Mutational analysis of a minibinder against a bacterial peptidase C39 domain-containing protein

The target is a bacterial peptidase C39 domain-containing protein, and the sequence used here may represent a single domain of it.

Target sequence: MSLKYYPQETEYSCGPAAMRIALSGLKIEKSEEELIKLLNTSAKHGTYFQDFILLTKKLKLSYISEANSSISNLTNLLKNKYIIIICYYSKKEQCDHFSVVKKMDKENIYFSDPWFGQNHKYSLSYFQTIWRNIGRPNPAKKWFLAIKK

Starting binder, 83 residues: DERAREAALAELDALEDRLNDIPSDIEQKYDDRITDEQRGAFFRNHRATALLIHALRKTGSSDFALLRREIEGFAEFRAYLQQ

Predicted complex (target, then binder):
């Protein structure tokens, strides 16, 4: 799958930017400004998980979304040609961060990342320590949205 | 001319690989040796460098002097933290 890279345009728009990158892999082009509106994104709350799901349904895409997932689940989804958005905790900004899984190997996970650039990577062991959402009252653990046309 | 463009893209790819490797290595191994101020600056410098790479690809420029300096800054910081 070929993802087009679009860096996020504001400090709070990692969700819309990640969705823009992901949709480009399905040959769907939307601007970040359009996606901010469609995902109900704001500087106050960022982007809610539910709003990704609602947009995916509105676009009539096949999708799977789960919390409490696993690395093996992500591997299987990539093998099945899904494009995967994940949320991890950025210690540096003390906030949740959305990114697009680009590929995985035995040791690392690679992202097309709206903030850090394309091919941004972490080791799998480290990623599992930050693959969580701390900025909410009920911390989400190991959440993803996988989309397909 | 085409060969020069190919060489420039290869160097840009190599510099991007270093940006993908060095800052993540610092975060994974040495986060406990970094102050909150350094962490914030590091986070912002990472974005600025990623945006520089994006701009260089978009314009086709091969003026990599600033990008090389930014990447070497990350490498030097890692070396300092490894002491």
């Amino acid at each position: 799958m070929s993802l087009k890279y679009y860096p996020q345009e504001t400090e709070y728009s990692c969700g819309p930017a990640a969705m823009r990158i992901a949709l480009s892999g399905l040959k769907i082009e939307k601007s970040e400004e359009e996606l901010i509106k469609l995902l109900n994104t704001s500087a106050k709350h960022g982007t809610y998980f539910q709003d990704f799901i609602l947009l995916t349904k509105k676009l009539k895409l096949s999708y799977i979304s789960e919390a409490n997932s696993s690395i093996s689940n992500l591997t299987n989804l990539l093998k099945n040609k899904y494009i995967i958005i994940i949320c991890y905790y950025s210690k540096k900004e003390q906030c949740d961060h959305f990114s697009v899984v680009k590929k995985m190997d035995k040791e690392n996970i690679y992202f097309s990342d709206p903030w850090f650039g394309q091919n941004h990577k972490y080791s799998l062991s480290y990623f599992q320590t930050i693959w969580r959402n701390i900025g909410r009252p009920n911390p989400a653990k190991k959440w993803f949205l996988a989309i397909k046309k | 001319d085409e060969r020069a463009r190919e060489a420039a893209l290869a160097e840009l790819d190599a510099l991007e690989d270093r940006l993908n490797d060095i800052p993540s290595d610092i975060e994974q191994k040495y986060d406990d040796r970094i102050t909150d101020e350094q962490r914030g600056a590091f986070f912002r410098n990472h974005r600025a460098t990623a945006l520089l790479i994006h701009a260089l690809r978009k314009t086709g420029s091969s003026d990599f002097a600033l990008l090389r300096r930014e990447i070497e800054g990350f490498a030097e910081f890692r070396a300092y933290l490894q002491q």

The site spans target loops carrying Y5, P7, K91 to E93 and W115 to N119, strand residues Q94 and H120 to S123, and Y126 on a helix. Binder helix 1 runs along target N119 to Y126, helix 2 covers target W115, F116, Y5 and P7, and both reach target K92.

All structures and effects on binding are computational predictions, not measurements. Each mutation is made in the binder and compared with the parent, the best design at that point.

Mutant 1. Scoring of E to A at position 37 places its predicted binding about level with the parent's. Neither side chain at this helix 2 position holds a steady contact with the target, which probably explains why the charge is dispensable. The parent is kept.

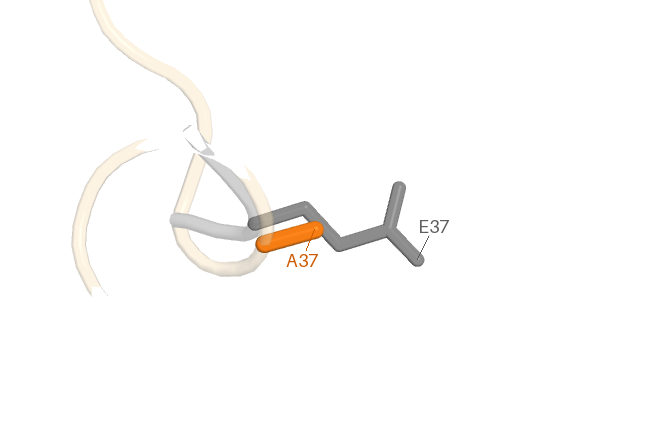
E to A at position 37 is shown with the old side chain in gray and the new in orange; target residues, blue in close-ups, are too distant to appear. Throughout, dashed lines are the polar contacts of just the one model drawn; the text counts only contacts that most of the models share.

Mutant 2. For E to V at position 16, we expect much weaker binding than the parent's. Binder E16, on helix 1, only grazes target Q118 and N119, and the valine mutant cannot be placed reliably on the target. Such light contact does not explain so large a loss. The parent is kept.

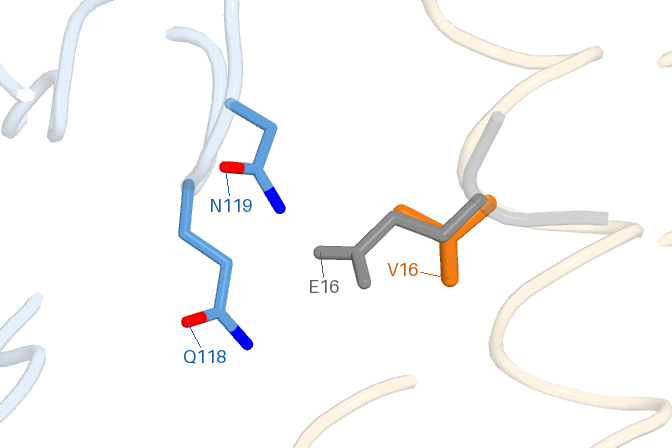
E to V at position 16 is overlaid on the parent's pose beside target Q118 and N119.

Mutant 3. With H to F at position 46, the binder is predicted to hold the target more loosely. Both rings rest against target F116 from helix 2, but only histidine can hydrogen bond to its backbone. Binder F43 also loses its contact with target E93 and its backbone bond to W115, and binder A50 leaves target F116, suggesting a less well seated helix. The mutation is dropped.

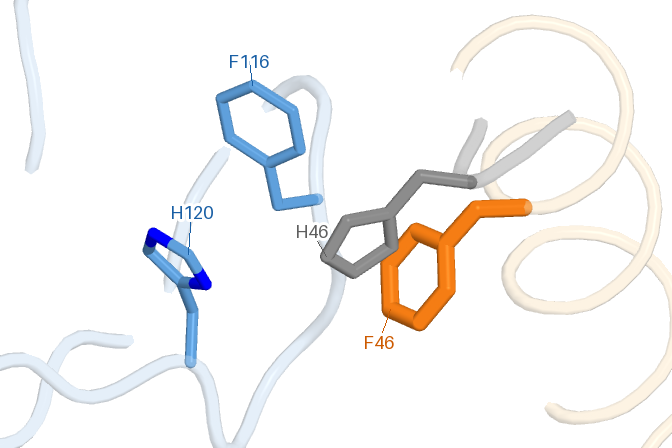
H to F at position 46 is shown with target F116 and H120.

Mutant 4. Scoring of Q to E at position 28 places it above the parent in predicted binding. This helix 1 residue keeps its hydrogen bonds to the backbone and side chain of target S123 and its packing against Y126. It gives up target Y122, which binder S24 now touches. A carboxylate may accept those hydrogen bonds more strongly and suit this lysine-rich surface. This mutant becomes the parent.

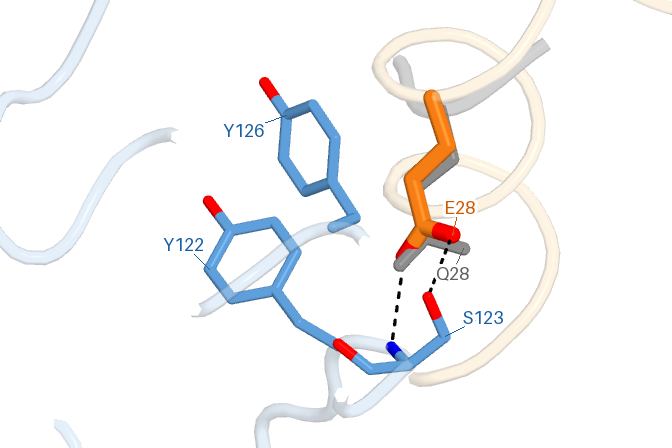
Q to E at position 28 is shown with target Y122, S123 and Y126.

Mutant 5. For A to P at position 50, we expect far weaker binding. The alanine lies against target F116, whereas the proline meets W115. On helix 1, binder N20 and S24 lose their hydrogen bonds to the target backbone at N119 and K121. Proline lacks the amide hydrogen a helix relies on, so it probably distorts helix 2 and shifts the wider interface. The parent is kept.

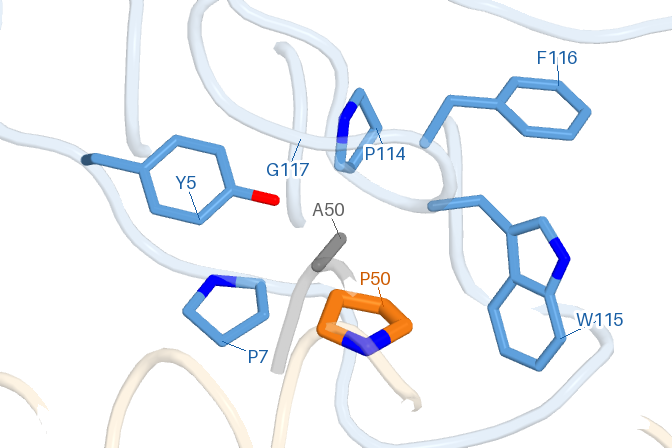
A to P at position 50 is shown with target Y5, P7 and P114 to G117.

Mutant 6. With L to Y at position 51, the modelled binder holds the target much more loosely. The tyrosine, on helix 2, keeps leucine's contact with target P7 and adds a hydrogen bond to the Q8 backbone. However, binder F43 loses its backbone bond to target W115, and binder D21 no longer lies against target K121. Accommodating the larger ring may cost more than the new bond returns. The mutation is dropped.

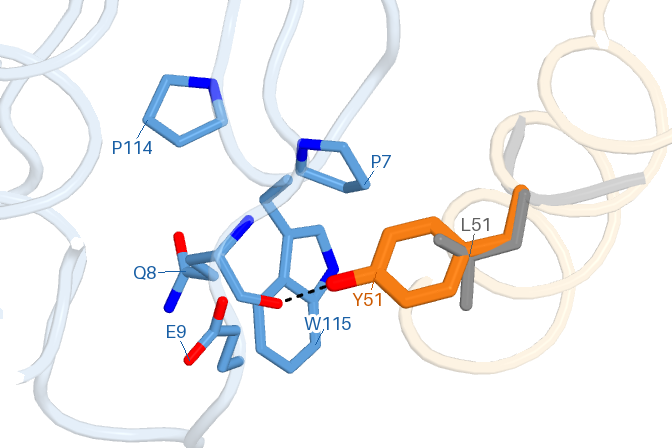
L to Y at position 51 is shown with target P7, Q8, E9, P114 and W115.

Mutant 7. Scoring of E to I at position 27 puts its predicted binding below the parent's. Binder E27, on helix 1, forms a salt bridge with target K92 and both hydrogen bonds to and lies against Y122 and Y126. Isoleucine offers only packing, against target K92 and Y126, which apparently cannot replace that polar network. The parent is kept.

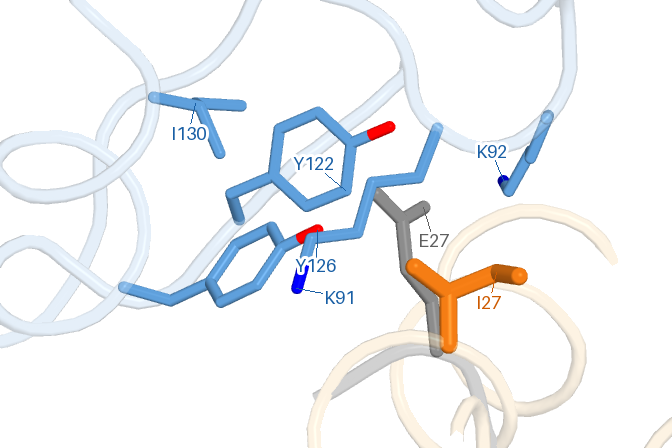
E to I at position 27 is shown with target K91, K92, Y122 and Y126.

Mutant 8. For F to L at position 43, we expect stronger binding than the parent's. This helix 2 residue stays against target K92, E93 and F116 but loses its packing and backbone hydrogen bond with W115. A smaller side chain may fit more easily between the loops, although the contacts alone do not explain the gain. The mutation is carried forward.

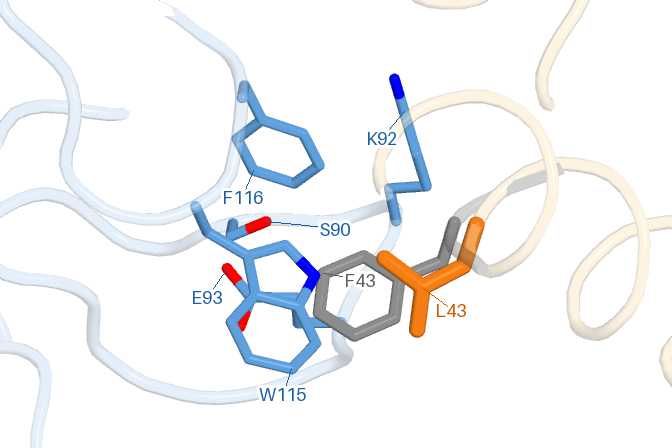
F to L at position 43 is shown with target K92, E93, W115 and F116.

Mutant 9. With D to F at position 31, the binder is predicted to hold the target more tightly. The aspartate on helix 1 scarcely reaches target K91, while the phenylalanine lies against both K91 and K92, plausibly along their hydrocarbon stems. Binder R39 also gains hydrogen bonds to target Q94 and the K92 backbone. Lysines can thus offer a packing surface as well as a charge. This mutant becomes the parent.

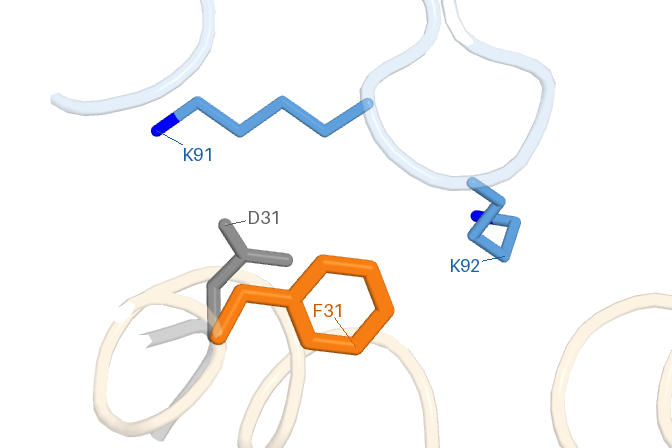
D to F at position 31 is shown with target K91 and K92.

Mutant 10. Scoring of E to L at position 27 places it far below the parent in predicted binding. No dependable binding geometry emerges, so the new contacts are unknown. Like isoleucine, leucine cannot reproduce glutamate's salt bridge to target K92 or its hydrogen bonds to Y122 and Y126, which is the likely cause. The parent is kept.

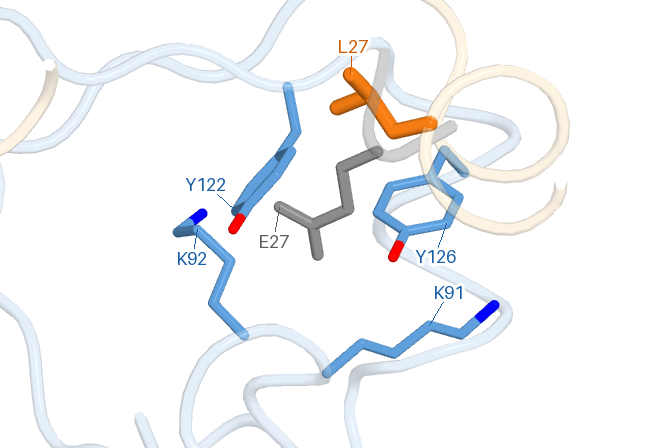
E to L at position 27 is overlaid on the parent's pose beside target K91, K92, Y122 and Y126.

Mutant 11. For H to F at position 46, now in the current parent, we expect binding roughly on par with that parent's. Here the histidine touches target F116 without bonding to its backbone. Phenylalanine keeps that contact and adds target K92 and H120, while binder S24 loses target Y122. The contrast with mutant 3 may arise because there is no longer a hydrogen bond to forfeit. Histidine is retained.

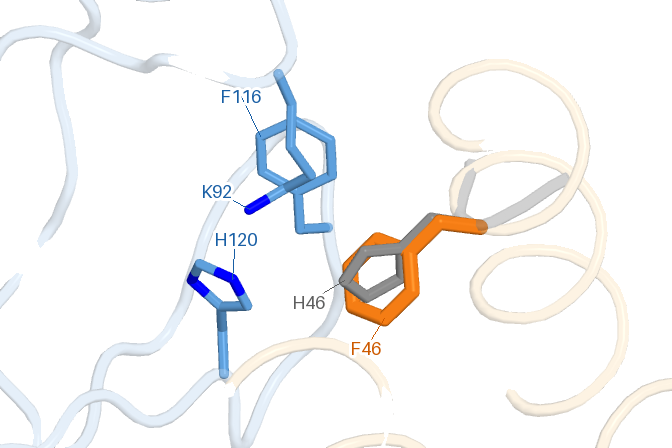
H to F at position 46 is shown with target K92, F116 and H120.

Mutant 12. With R to F at position 39, the computed binding is much looser. Binder R39, on helix 2, lies against target K92 and Q94 and hydrogen bonds to Q94 and the K92 backbone. Phenylalanine makes neither bond and settles against target K91 and K92, while binder F31 loses its contact with target K92. The two rings may be competing for one surface. The mutation is dropped.

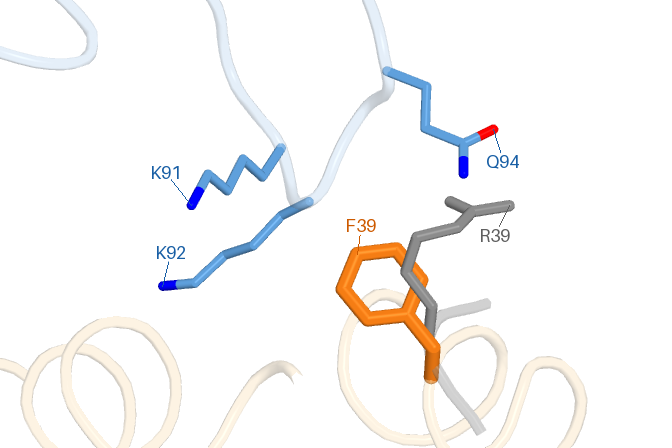
R to F at position 39 is shown with target K91, K92 and Q94.

Mutant 13. Scoring of S to D at position 24 puts its predicted binding far below the parent's. The serine on helix 1 hydrogen bonds to the backbone of target K121. Aspartate still touches target Y122 but trades that bond for a salt bridge with K92 and a hydrogen bond to H120. Despite these additions, a larger, charged group may fit poorly where a small hydroxyl approaches the strand. The parent is kept.

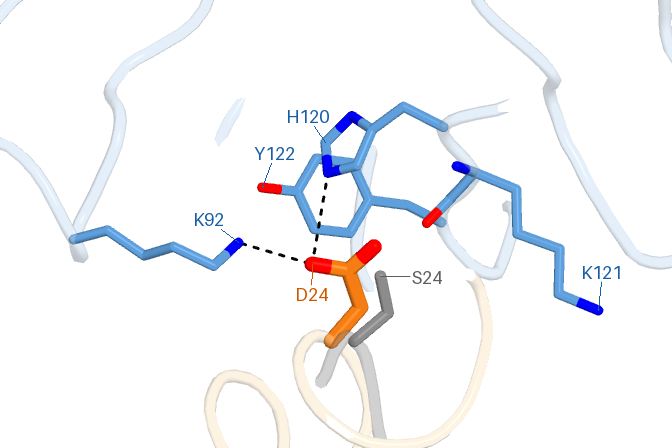
S to D at position 24 is shown with target K92, H120, K121 and Y122.

Mutant 14. For L to D at position 43, we expect binding similar to the parent's. Aspartate stays against target K92 and E93, leaves F116 and hydrogen bonds to W115, while bringing its negative charge near that of E93. Binder R39 loses its hydrogen bonds to the target, but binder D36 gains a backbone bond to target Q94. These changes appear to cancel, and leucine is retained.

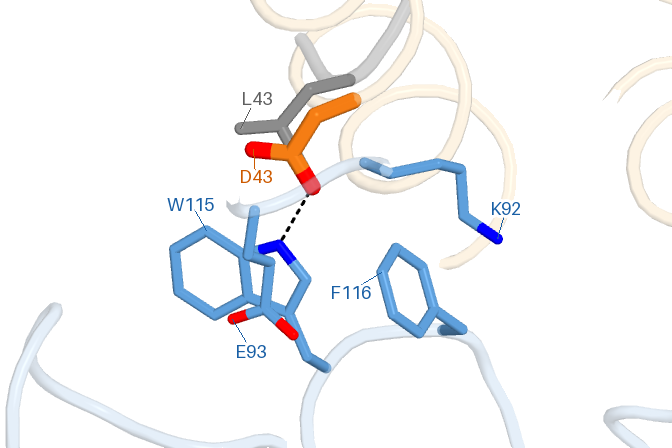
L to D at position 43 is shown with target K92, E93, W115 and F116.

Mutant 15. With R to K at position 39, the binder is predicted to hold the target more loosely. Lysine only brushes target K91 and K92, without arginine's bonds to Q94 and the K92 backbone. Binder E16 also loses a hydrogen bond that it makes to target N119 in this parent. Together with mutant 12, this suggests that the reach and bonding of the guanidinium group matter beyond its charge. The parent is kept.

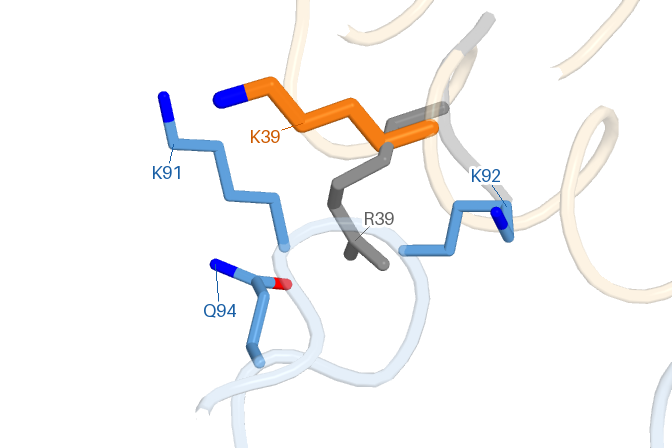
R to K at position 39 is shown with target K91, K92 and Q94.

Mutant 16. Scoring of R to H at position 57 places it below the parent in predicted binding. Either side chain at this helix 2 position makes only marginal contact with target Q118, so the contacts leave the loss unexplained. The mutation is dropped.

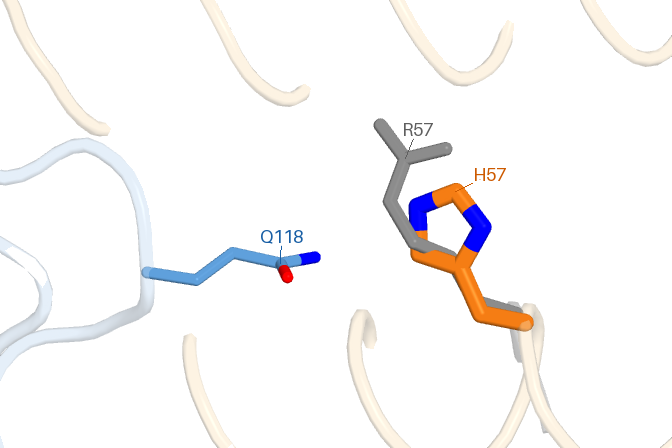
R to H at position 57 is shown with target Q118.

The best design is mutant 9, which combines Q to E at position 28, F to L at position 43 and D to F at position 31. Its interface is modelled with confidence, and its predicted binding is far better than that of the starting binder.

Final binder: DERAREAALAELDALEDRLNDIPSDIEEKYFDRITDEQRGAFLRNHRATALLIHALRKTGSSDFALLRREIEGFAEFRAYLQQ

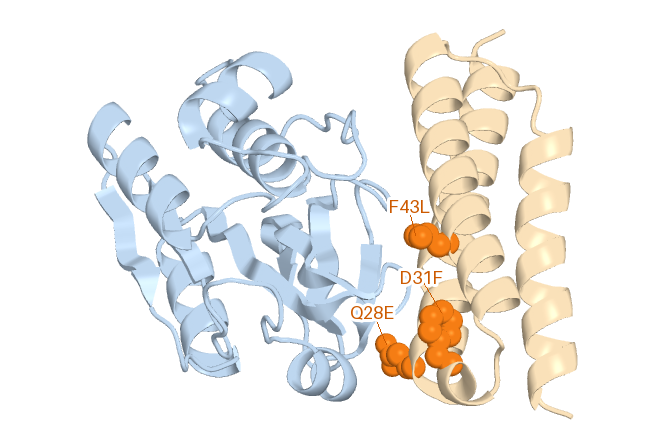
The final complex is shown with the target in pale blue, the binder in pale orange and the mutated side chains as orange spheres.

Against this target, the predictions favor a largely polar helix 1. Glutamate at binder position 27 links target K92, Y122 and Y126, glutamate at 28 bonds to target S123, and a small serine at 24 meets the target K121 backbone. Glutamate is also strongly preferred to valine at 16. Around target K91, K92 and Q94, the favored binder residues are an aromatic ring at 31 and arginine at 39.

Further along helix 2, the predictions favor modestly sized side chains against the target loops: alanine at binder position 50, leucine at 51, and leucine over phenylalanine at 43, where aspartate does about as well as leucine. Histidine at 46 matches or exceeds phenylalanine depending on the parent, and arginine is preferred to histidine at 57. Binder N20, D21, F42, R47 and H54 also line the interface but are untested. The changes to avoid, by these predictions, are aliphatic residues at 27, aspartate at 24, lysine or phenylalanine at 39, proline at 50 and a bulky tyrosine at 51.